Interviewer: What is the target, and where does the binder sit?

Designer: It is an Immunity protein 30 domain-containing protein from Bacillales. The binder, a nanobody, sits against several helices and their adjoining loops. Every structure and outcome here is a computed prediction, untested by experiment.

Interviewer: The target sequence is: METLIVSGRFKEVKDIYQTTDFETFKNDLLTLAYDNEHLSNYSVLVYLLFDTEDDKLHDLAFQVLSQPLCHIEGAYASSLYHAQRAVDLTDAADVKRLENLLFLNIVPEKIVSDEQAKSIAEKILVLDPTNEVAKDTLY

The starting nanobody is: QLQLVESGGGLVQAGGSLRLSCTASGSTFSMGWFRQGPGKEREFVAYIDSYDGNTYYADSVKGRFTISRDNAKNTLYLQMNSLKSEDTAVYYCAAREYHKAPEKVWGKGTRVTVSS

Co-folded model of the target and the binder:
């Protein structure tokens, strides 16, 4: 998979994506992104999203940008787009997708403001009253 | 400039445990463990950021290895349990000194040999 990604052979990566269990693909891509930190690890996800947009691919793009590639200028800001799209595609009903927005409140650039984080945490507590991430944000 | 010194490597029998340490000469934004086995390329093992303590593990070590950090000592740890012969490698500590540092700083490595 690494050779295909770094050489821009994304159509062949799509064949792997379509025939591989998603959690396996996700773990392999995140491991690769931590190993080589190449921007193409994000770019291939944009290619896949043009074909079929779903919340799982947006969440993976958020993780690649916000974790192994977070040292790149604009990575946290770009990850907000993907975190928000994953929330929108799940009608703001998936607590894990909402928690990603709270993560962007605690990163060094504080992409999500304290006021925005309080609003998101309140929404999470409506869905899951025992959520510790939301409680830590509010209290 | 930031320097990293690994320790704790050695010879251990399969099924055994070993704890690696990496001491940084100053504050770091993020730290991780990588390894290079005989005749293999270097591979990612585990990662921890210093901001909120989020961890990530390669699938090959999940459930067996635990990364942790002591910020007061600027020291990164890797607790390795249920060791296998496939875990035989030189283990490297790597860190970013600050958020947008263009390159990681690498230690010299510590050798782990797992005997059957």
């Amino acid at each position: 998979m690494e050779t295909l990604i770094v050489s821009g052979r994304f159509k062949e990566v799509k064949d792997i994506y379509q025939t591989t269990d998603f959690e396996t693909f996700k773990n392999d891509l995140l491991t690769l992104a931590y190993d080589n930190e190449h921007l193409s690890n994000y770019s291939v996800l944009v290619y896949l999203l043009f074909d079929t947009e779903d919340d799982k691919l947006h969440d993976l793009a958020f993780q690649v940008l916000s974790q192994p590639l977070c040292h790149i200028e604009g990575a946290y800001a770009s990850s907000l787009y993907h975190a928000q799209r994953a929330v929108d595609l799940t009608d703001a009903a998936d607590v894990k997708r909402l928690e990603n927005l709270l993560f962007l409140n605690i990163v060094p650039e504080k992409i999500v403001s304290d006021e925005q984080a309080k609003s998101i945490a309140e929404k999470i507590l409506v869905l899951d009253p025992t959520n510790e991430v939301a409680k830590d944000t509010l209290y | 400039q930031l320097q990293l010194v690994e320790s704790g490597g050695g010879l251990v029998q399969a099924g055994g445990s070993l704890r690696l340490s990496c001491t940084a000469s100053g504050s770091t934004f993020s730290m991780g463990w990588f390894r290079q086995g005989p005749g293999k390329e270097r591979e990612f093992v585990a990662y921890i950021d210093s901001y909120d303590g989020n961890t990530y593990y390669a699938d090959s070590v999940k459930g067996r290895f635990t990364i942790s950090r002591d910020n007061a000592k600027n020291t990164l740890y890797l607790q390795m349990n249920s060791l296998k012969s496939e875990d035989t490698a030189v283990y490297y500590c790597a860190a970013r000194e600050y958020h947008k540092a263009p390159e990681k700083v690498w230690g010299k490595g510590t050798r782990v040999t797992v005997s059957s």

Numbering runs sequentially along each chain, without an antibody scheme. In what direction would Y56G with R96E move binding?

Designer: Downward, by prediction. Binder Tyr56 rests on target Leu30 and Tyr34, while binder Arg96 forms a salt bridge with target Glu37 and touches His71. The mutant has no reliable placement. Losing the ring or setting an acid beside Glu37 could each explain that.

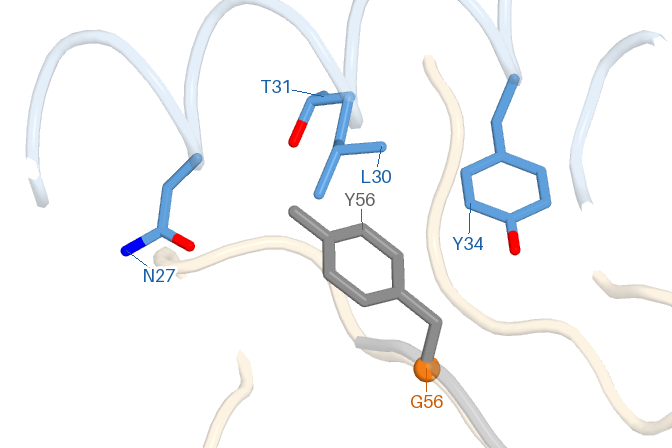
Y56G on the earlier pose near target Leu30 and Tyr34, with the old side chain gray, the new residue orange and target residues blue. The close-ups each come from a single predicted structure, whose polar contacts are dashed; some don't hold up in repeat predictions, and the text doesn't count them.

Interviewer: Would you estimate that Y98P improves, impairs or maintains binding?

Designer: It is predicted to improve it, making this mutant the running best. Binder Tyr98 has no consistent contact, and proline only grazes target Pro108. Elsewhere, binder Arg96 gains a hydrogen bond to the target's Pro68 backbone, and binder Pro102 meets target Cys70 and Tyr76, which binder Phe29 and His99 respectively leave. Proline may help by restricting the loop's shape.

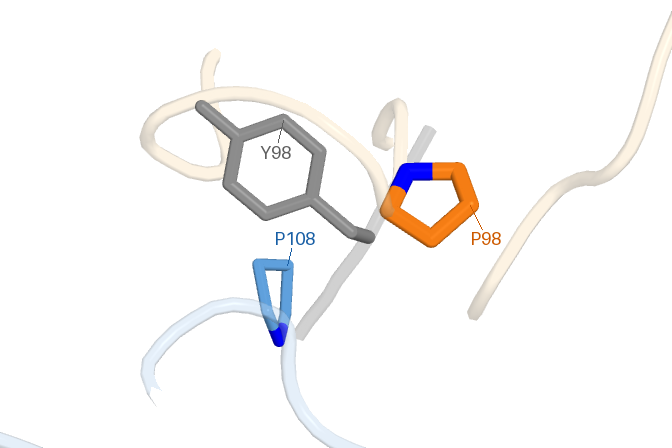
Y98P near target Pro108, with the old binder laid onto the new pose.

Interviewer: Tighter or looser after Y47F, Y51W and K104N?

Designer: Much looser, as modelled, with no dependable pose. In the running best, binder Tyr47 lies against target Tyr34, binder Tyr51 hydrogen-bonds to target Asn100 and touches Phe103, and binder Lys104 pairs with target Glu37. Hydroxyls and a charge disappear together, so the blame cannot be apportioned.

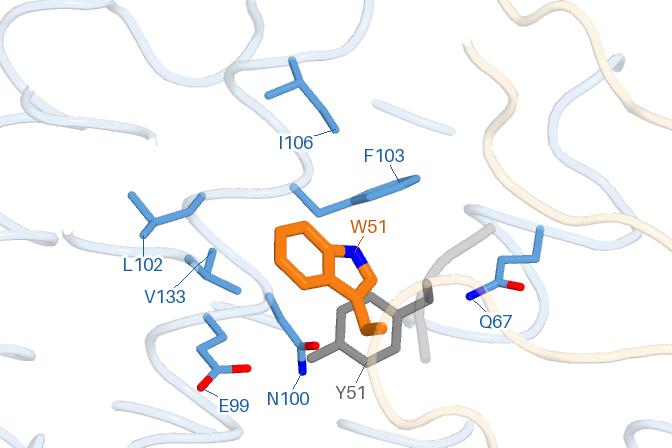
Y51W near target Glu99, Asn100 and Phe103.

Interviewer: Which way would F29I, R96G and P98G move binding?

Designer: Sharply downward in the prediction, and the placement becomes uncertain. Binder Phe29 otherwise covers target Val107 and Pro108, while binder Arg96 engages target Glu37, Pro68, Cys70 and His71. The glycines remove both that arginine and proline's rigidity, plausibly leaving the loop slack.

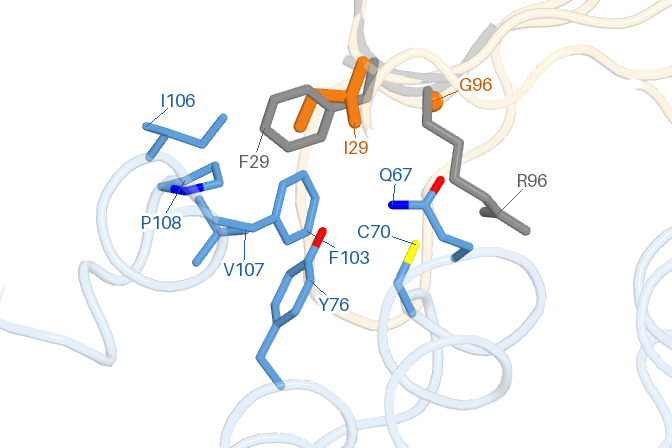
R96G and F29I on the earlier pose, near target Cys70, Val107 and Pro108.

Interviewer: What is your estimate for Y56N with R96N?

Designer: Predicted binding is severely impaired, with no trustworthy pose. Asparagine is short and neutral. It probably replaces neither the binder ring against target Leu30, Thr31 and Tyr34 nor the arginine reaching target Glu37.

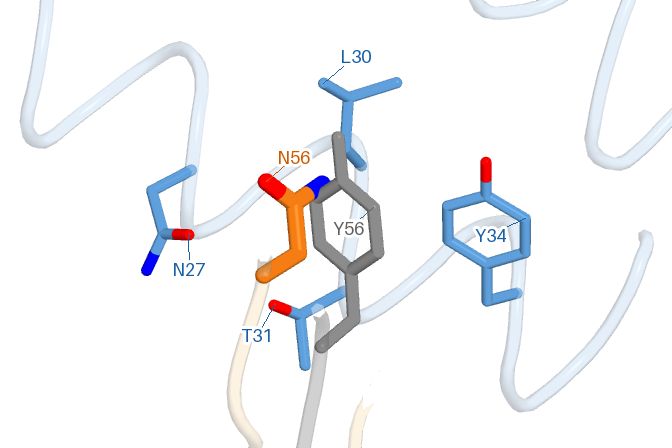
Y56N near target Leu30, Thr31 and Tyr34.

Interviewer: Tighter or looser with D49L and H99M?

Designer: Far looser, by prediction. Binder Asp49 sits against target Gln67, and binder His99 just brushes target Pro108. The mutant cannot be placed reliably. Leucine may suit the polar glutamine poorly, but these modest contacts do not explain so large a loss.

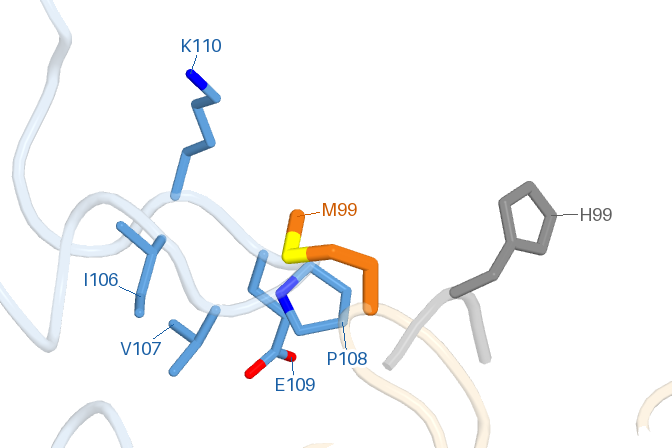
H99M on the earlier pose, near target Pro108 and Glu109.

Interviewer: In what direction would S30R alone move binding?

Designer: Steeply downward, as computed. The binder's small Ser30 lightly touches target Gln67, and with arginine no convincing pose emerges. I infer that a long, charged side chain fits badly here.

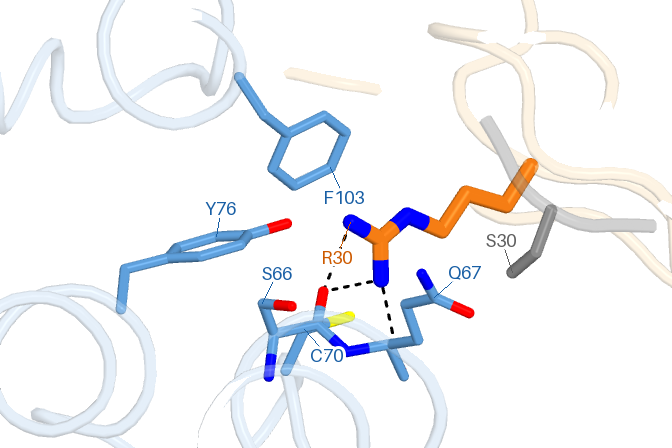
S30R near target Gln67, Cys70 and Tyr76.

Interviewer: Do F29I and Y47W improve, impair or maintain binding?

Designer: They are expected to impair it greatly, leaving the pose unresolved. Isoleucine may fit target Val107 and Pro108 less well than the binder's flat Phe29, or tryptophan may crowd target Tyr34 where binder Tyr47 fits. Neither effect is isolated.

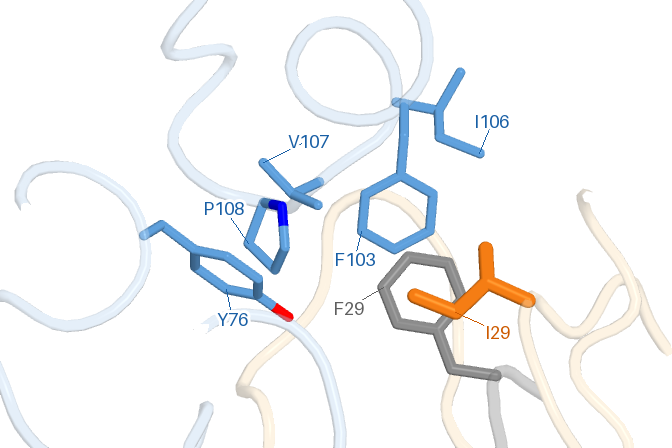
F29I near target Val107 and Pro108.

Interviewer: Tighter or looser after S30P with Y56W?

Designer: Looser, in the prediction, so the running best still carries only Y98P. Binder Pro30 meets target Gln67 more fully than serine, and binder Trp56 trades target Thr31 for Asn27 while keeping Leu30 and Tyr34. Other contacts come and go, including the loss of binder Arg96's bond to target Pro68, but no single cause stands out.

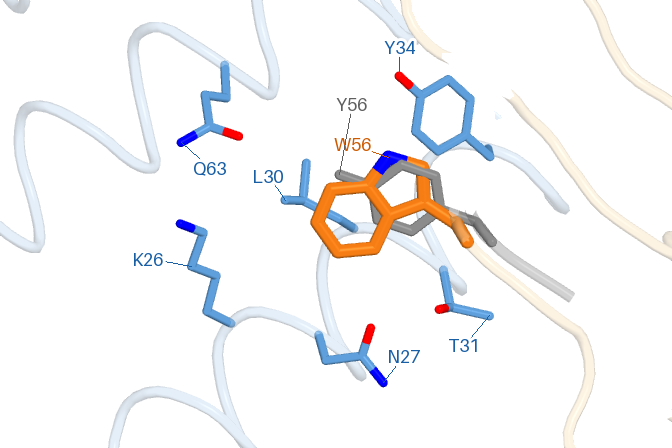
Y56W near target Asn27, Leu30, Thr31 and Tyr34.

Interviewer: Where would D49S with N54D move binding?

Designer: Far downward, as modelled. Binder Ser49 scarcely reaches target Gln67, which the aspartate rests against, and binder position 54 has no lasting contact either way. Binder Ser50 loses its hydrogen bonds to Gln67, although binder Tyr47 gains one. Disturbing that polar network may be the cost.

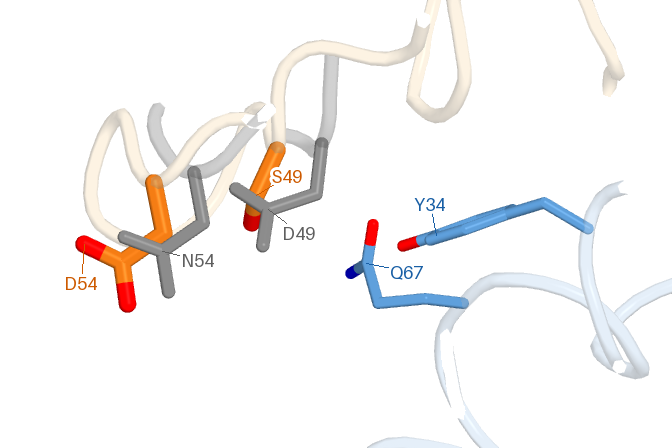
D49S and N54D, with target Tyr34 and Gln67.

Interviewer: What do you estimate for S30P with K100Y?

Designer: Predicted binding improves greatly, and both substitutions join the running best. Where serine only skims target Gln67, binder Pro30 nestles against target Tyr34, Gln67 and Cys70. Binder Tyr100 has no steady partner, losing lysine's faint touch on target Pro108. Binder His99 gains a backbone-to-backbone hydrogen bond with target Cys70 and a bond to Glu109, although binder Arg96 loses hydrogen bonds. The loops seem to settle differently. Since S30P also appears in a losing mutant, the credit belongs to the pair.

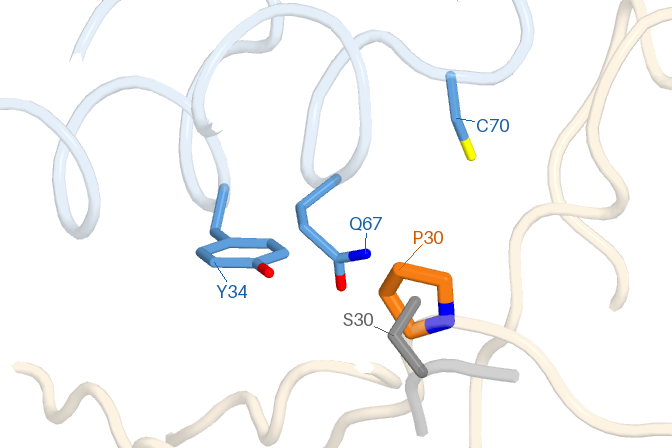
S30P near target Tyr34, Gln67 and Cys70.

Interviewer: Tighter or looser after F29Y, E97G and H99A?

Designer: Tighter, by prediction, and all three are carried forward. Binder position 29 has no steady contact before or after, and 97 stays marginal. Binder Ala99 keeps the backbone bond to target Cys70, leaves Glu109 and touches Glu73. Binder Tyr100 now lies on target Pro108 and Glu109, while binder Pro30 leaves target Tyr34. Smaller side chains may give the loop room to settle.

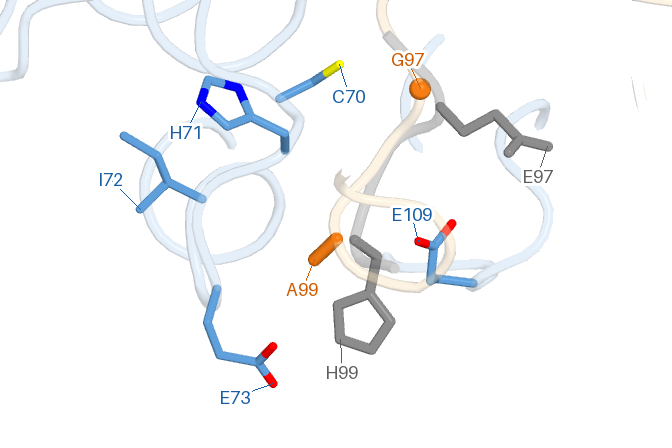
H99A and E97G near target Cys70, His71, Glu73 and Glu109.

Interviewer: Which way would G97E, P98F and A99T move binding?

Designer: Strongly downward, as computed. Binder Pro98 rests on target Tyr76, which phenylalanine only grazes despite its size. Binder Thr99 lacks the backbone bond to target Cys70, and binder Glu97 finds no stable partner. This suggests that loop shape matters more than added bulk.

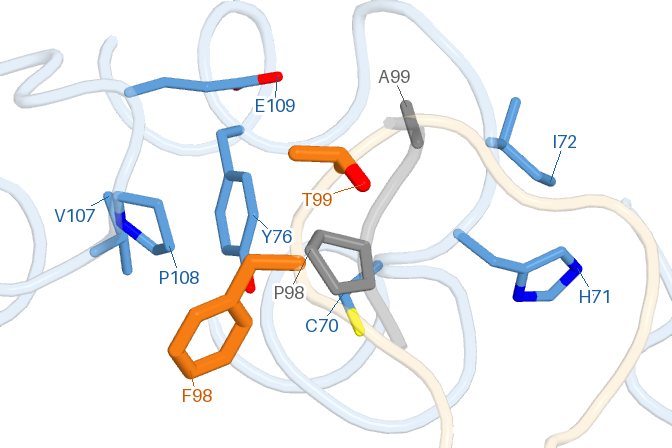
P98F and A99T near target Cys70, Tyr76 and Pro108.

Interviewer: Would P30T with P102L improve, impair or maintain binding?

Designer: It is predicted to impair it badly, with no credible placement. Binder Pro30 contacts target Gln67, while binder Pro102 hardly meets target His71. Either proline may matter chiefly for constraining the backbone.

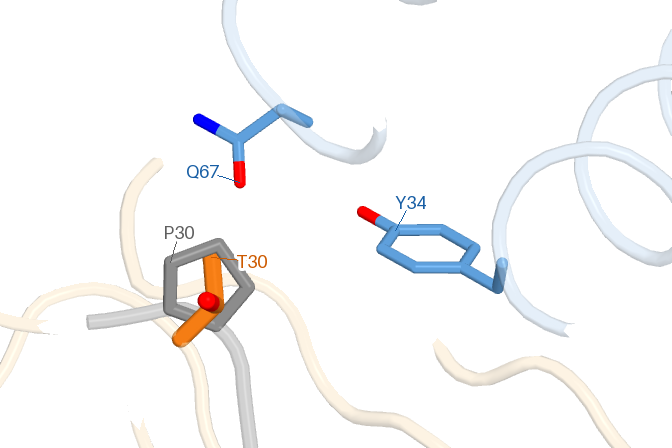
P30T near target Tyr34 and Gln67.

Interviewer: Tighter or looser after P30G with Y51D?

Designer: Much looser, as modelled, and the pose is uncertain. Binder Tyr51 lies against target Phe62, Asn100 and Phe103, hydrogen-bonding to Asn100 and the backbone at Glu99 and Asn100. Aspartate removes the ring and could repel Glu99, while glycine gives up binder Pro30's rigidity beside target Gln67. Either could contribute.

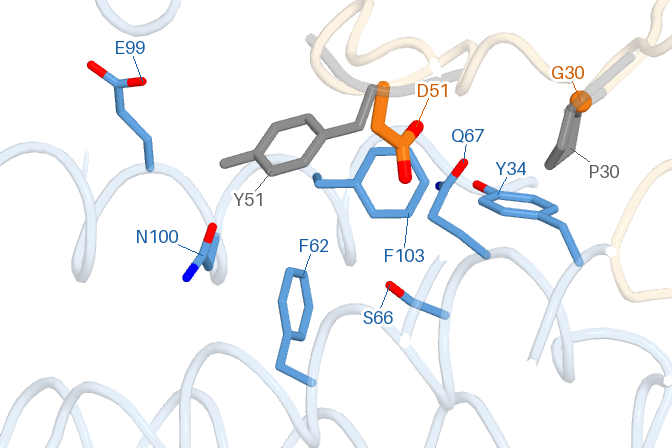
Y51D and P30G on the earlier pose, near target Phe62, Gln67, Asn100 and Phe103.

Interviewer: Which design is best overall?

Designer: The one carrying F29Y, S30P, E97G, Y98P, H99A and K100Y. Its modelled interface is confident, and its predicted binding is far better than at the start. Its sequence is: QLQLVESGGGLVQAGGSLRLSCTASGSTYPMGWFRQGPGKEREFVAYIDSYDGNTYYADSVKGRFTISRDNAKNTLYLQMNSLKSEDTAVYYCAARGPAYAPEKVWGKGTRVTVSS

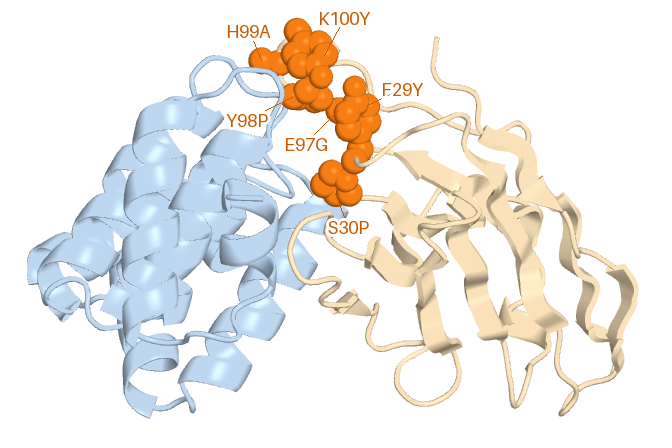
The whole final complex, with the target pale blue, the binder pale orange and side chains that differ from the start as orange spheres.

Interviewer: What does this target want from a binder?

Designer: The predictions favor aromatic rings against its helices: binder Phe44, Tyr47 and Tyr56 around target Tyr34, and binder Tyr51 packing and hydrogen-bonding near target Asn100. They favor the binder's positive Arg96 and Lys104 beside target Glu37, and its polar Asp49 and Ser50 with compact Pro30 around target Gln67. In the binder's long loop, they favor small or rigid residues at 97 to 99, with Pro98 on target Tyr76 and the backbone bonded to target Cys70, followed by Tyr100 over target Pro108.

They disfavor arginine at binder position 30. They also disfavor mutants that strip away Arg96, replace the contacting tyrosines, remove the prolines or add bulk at 97 to 99, though those lessons rest on combined substitutions.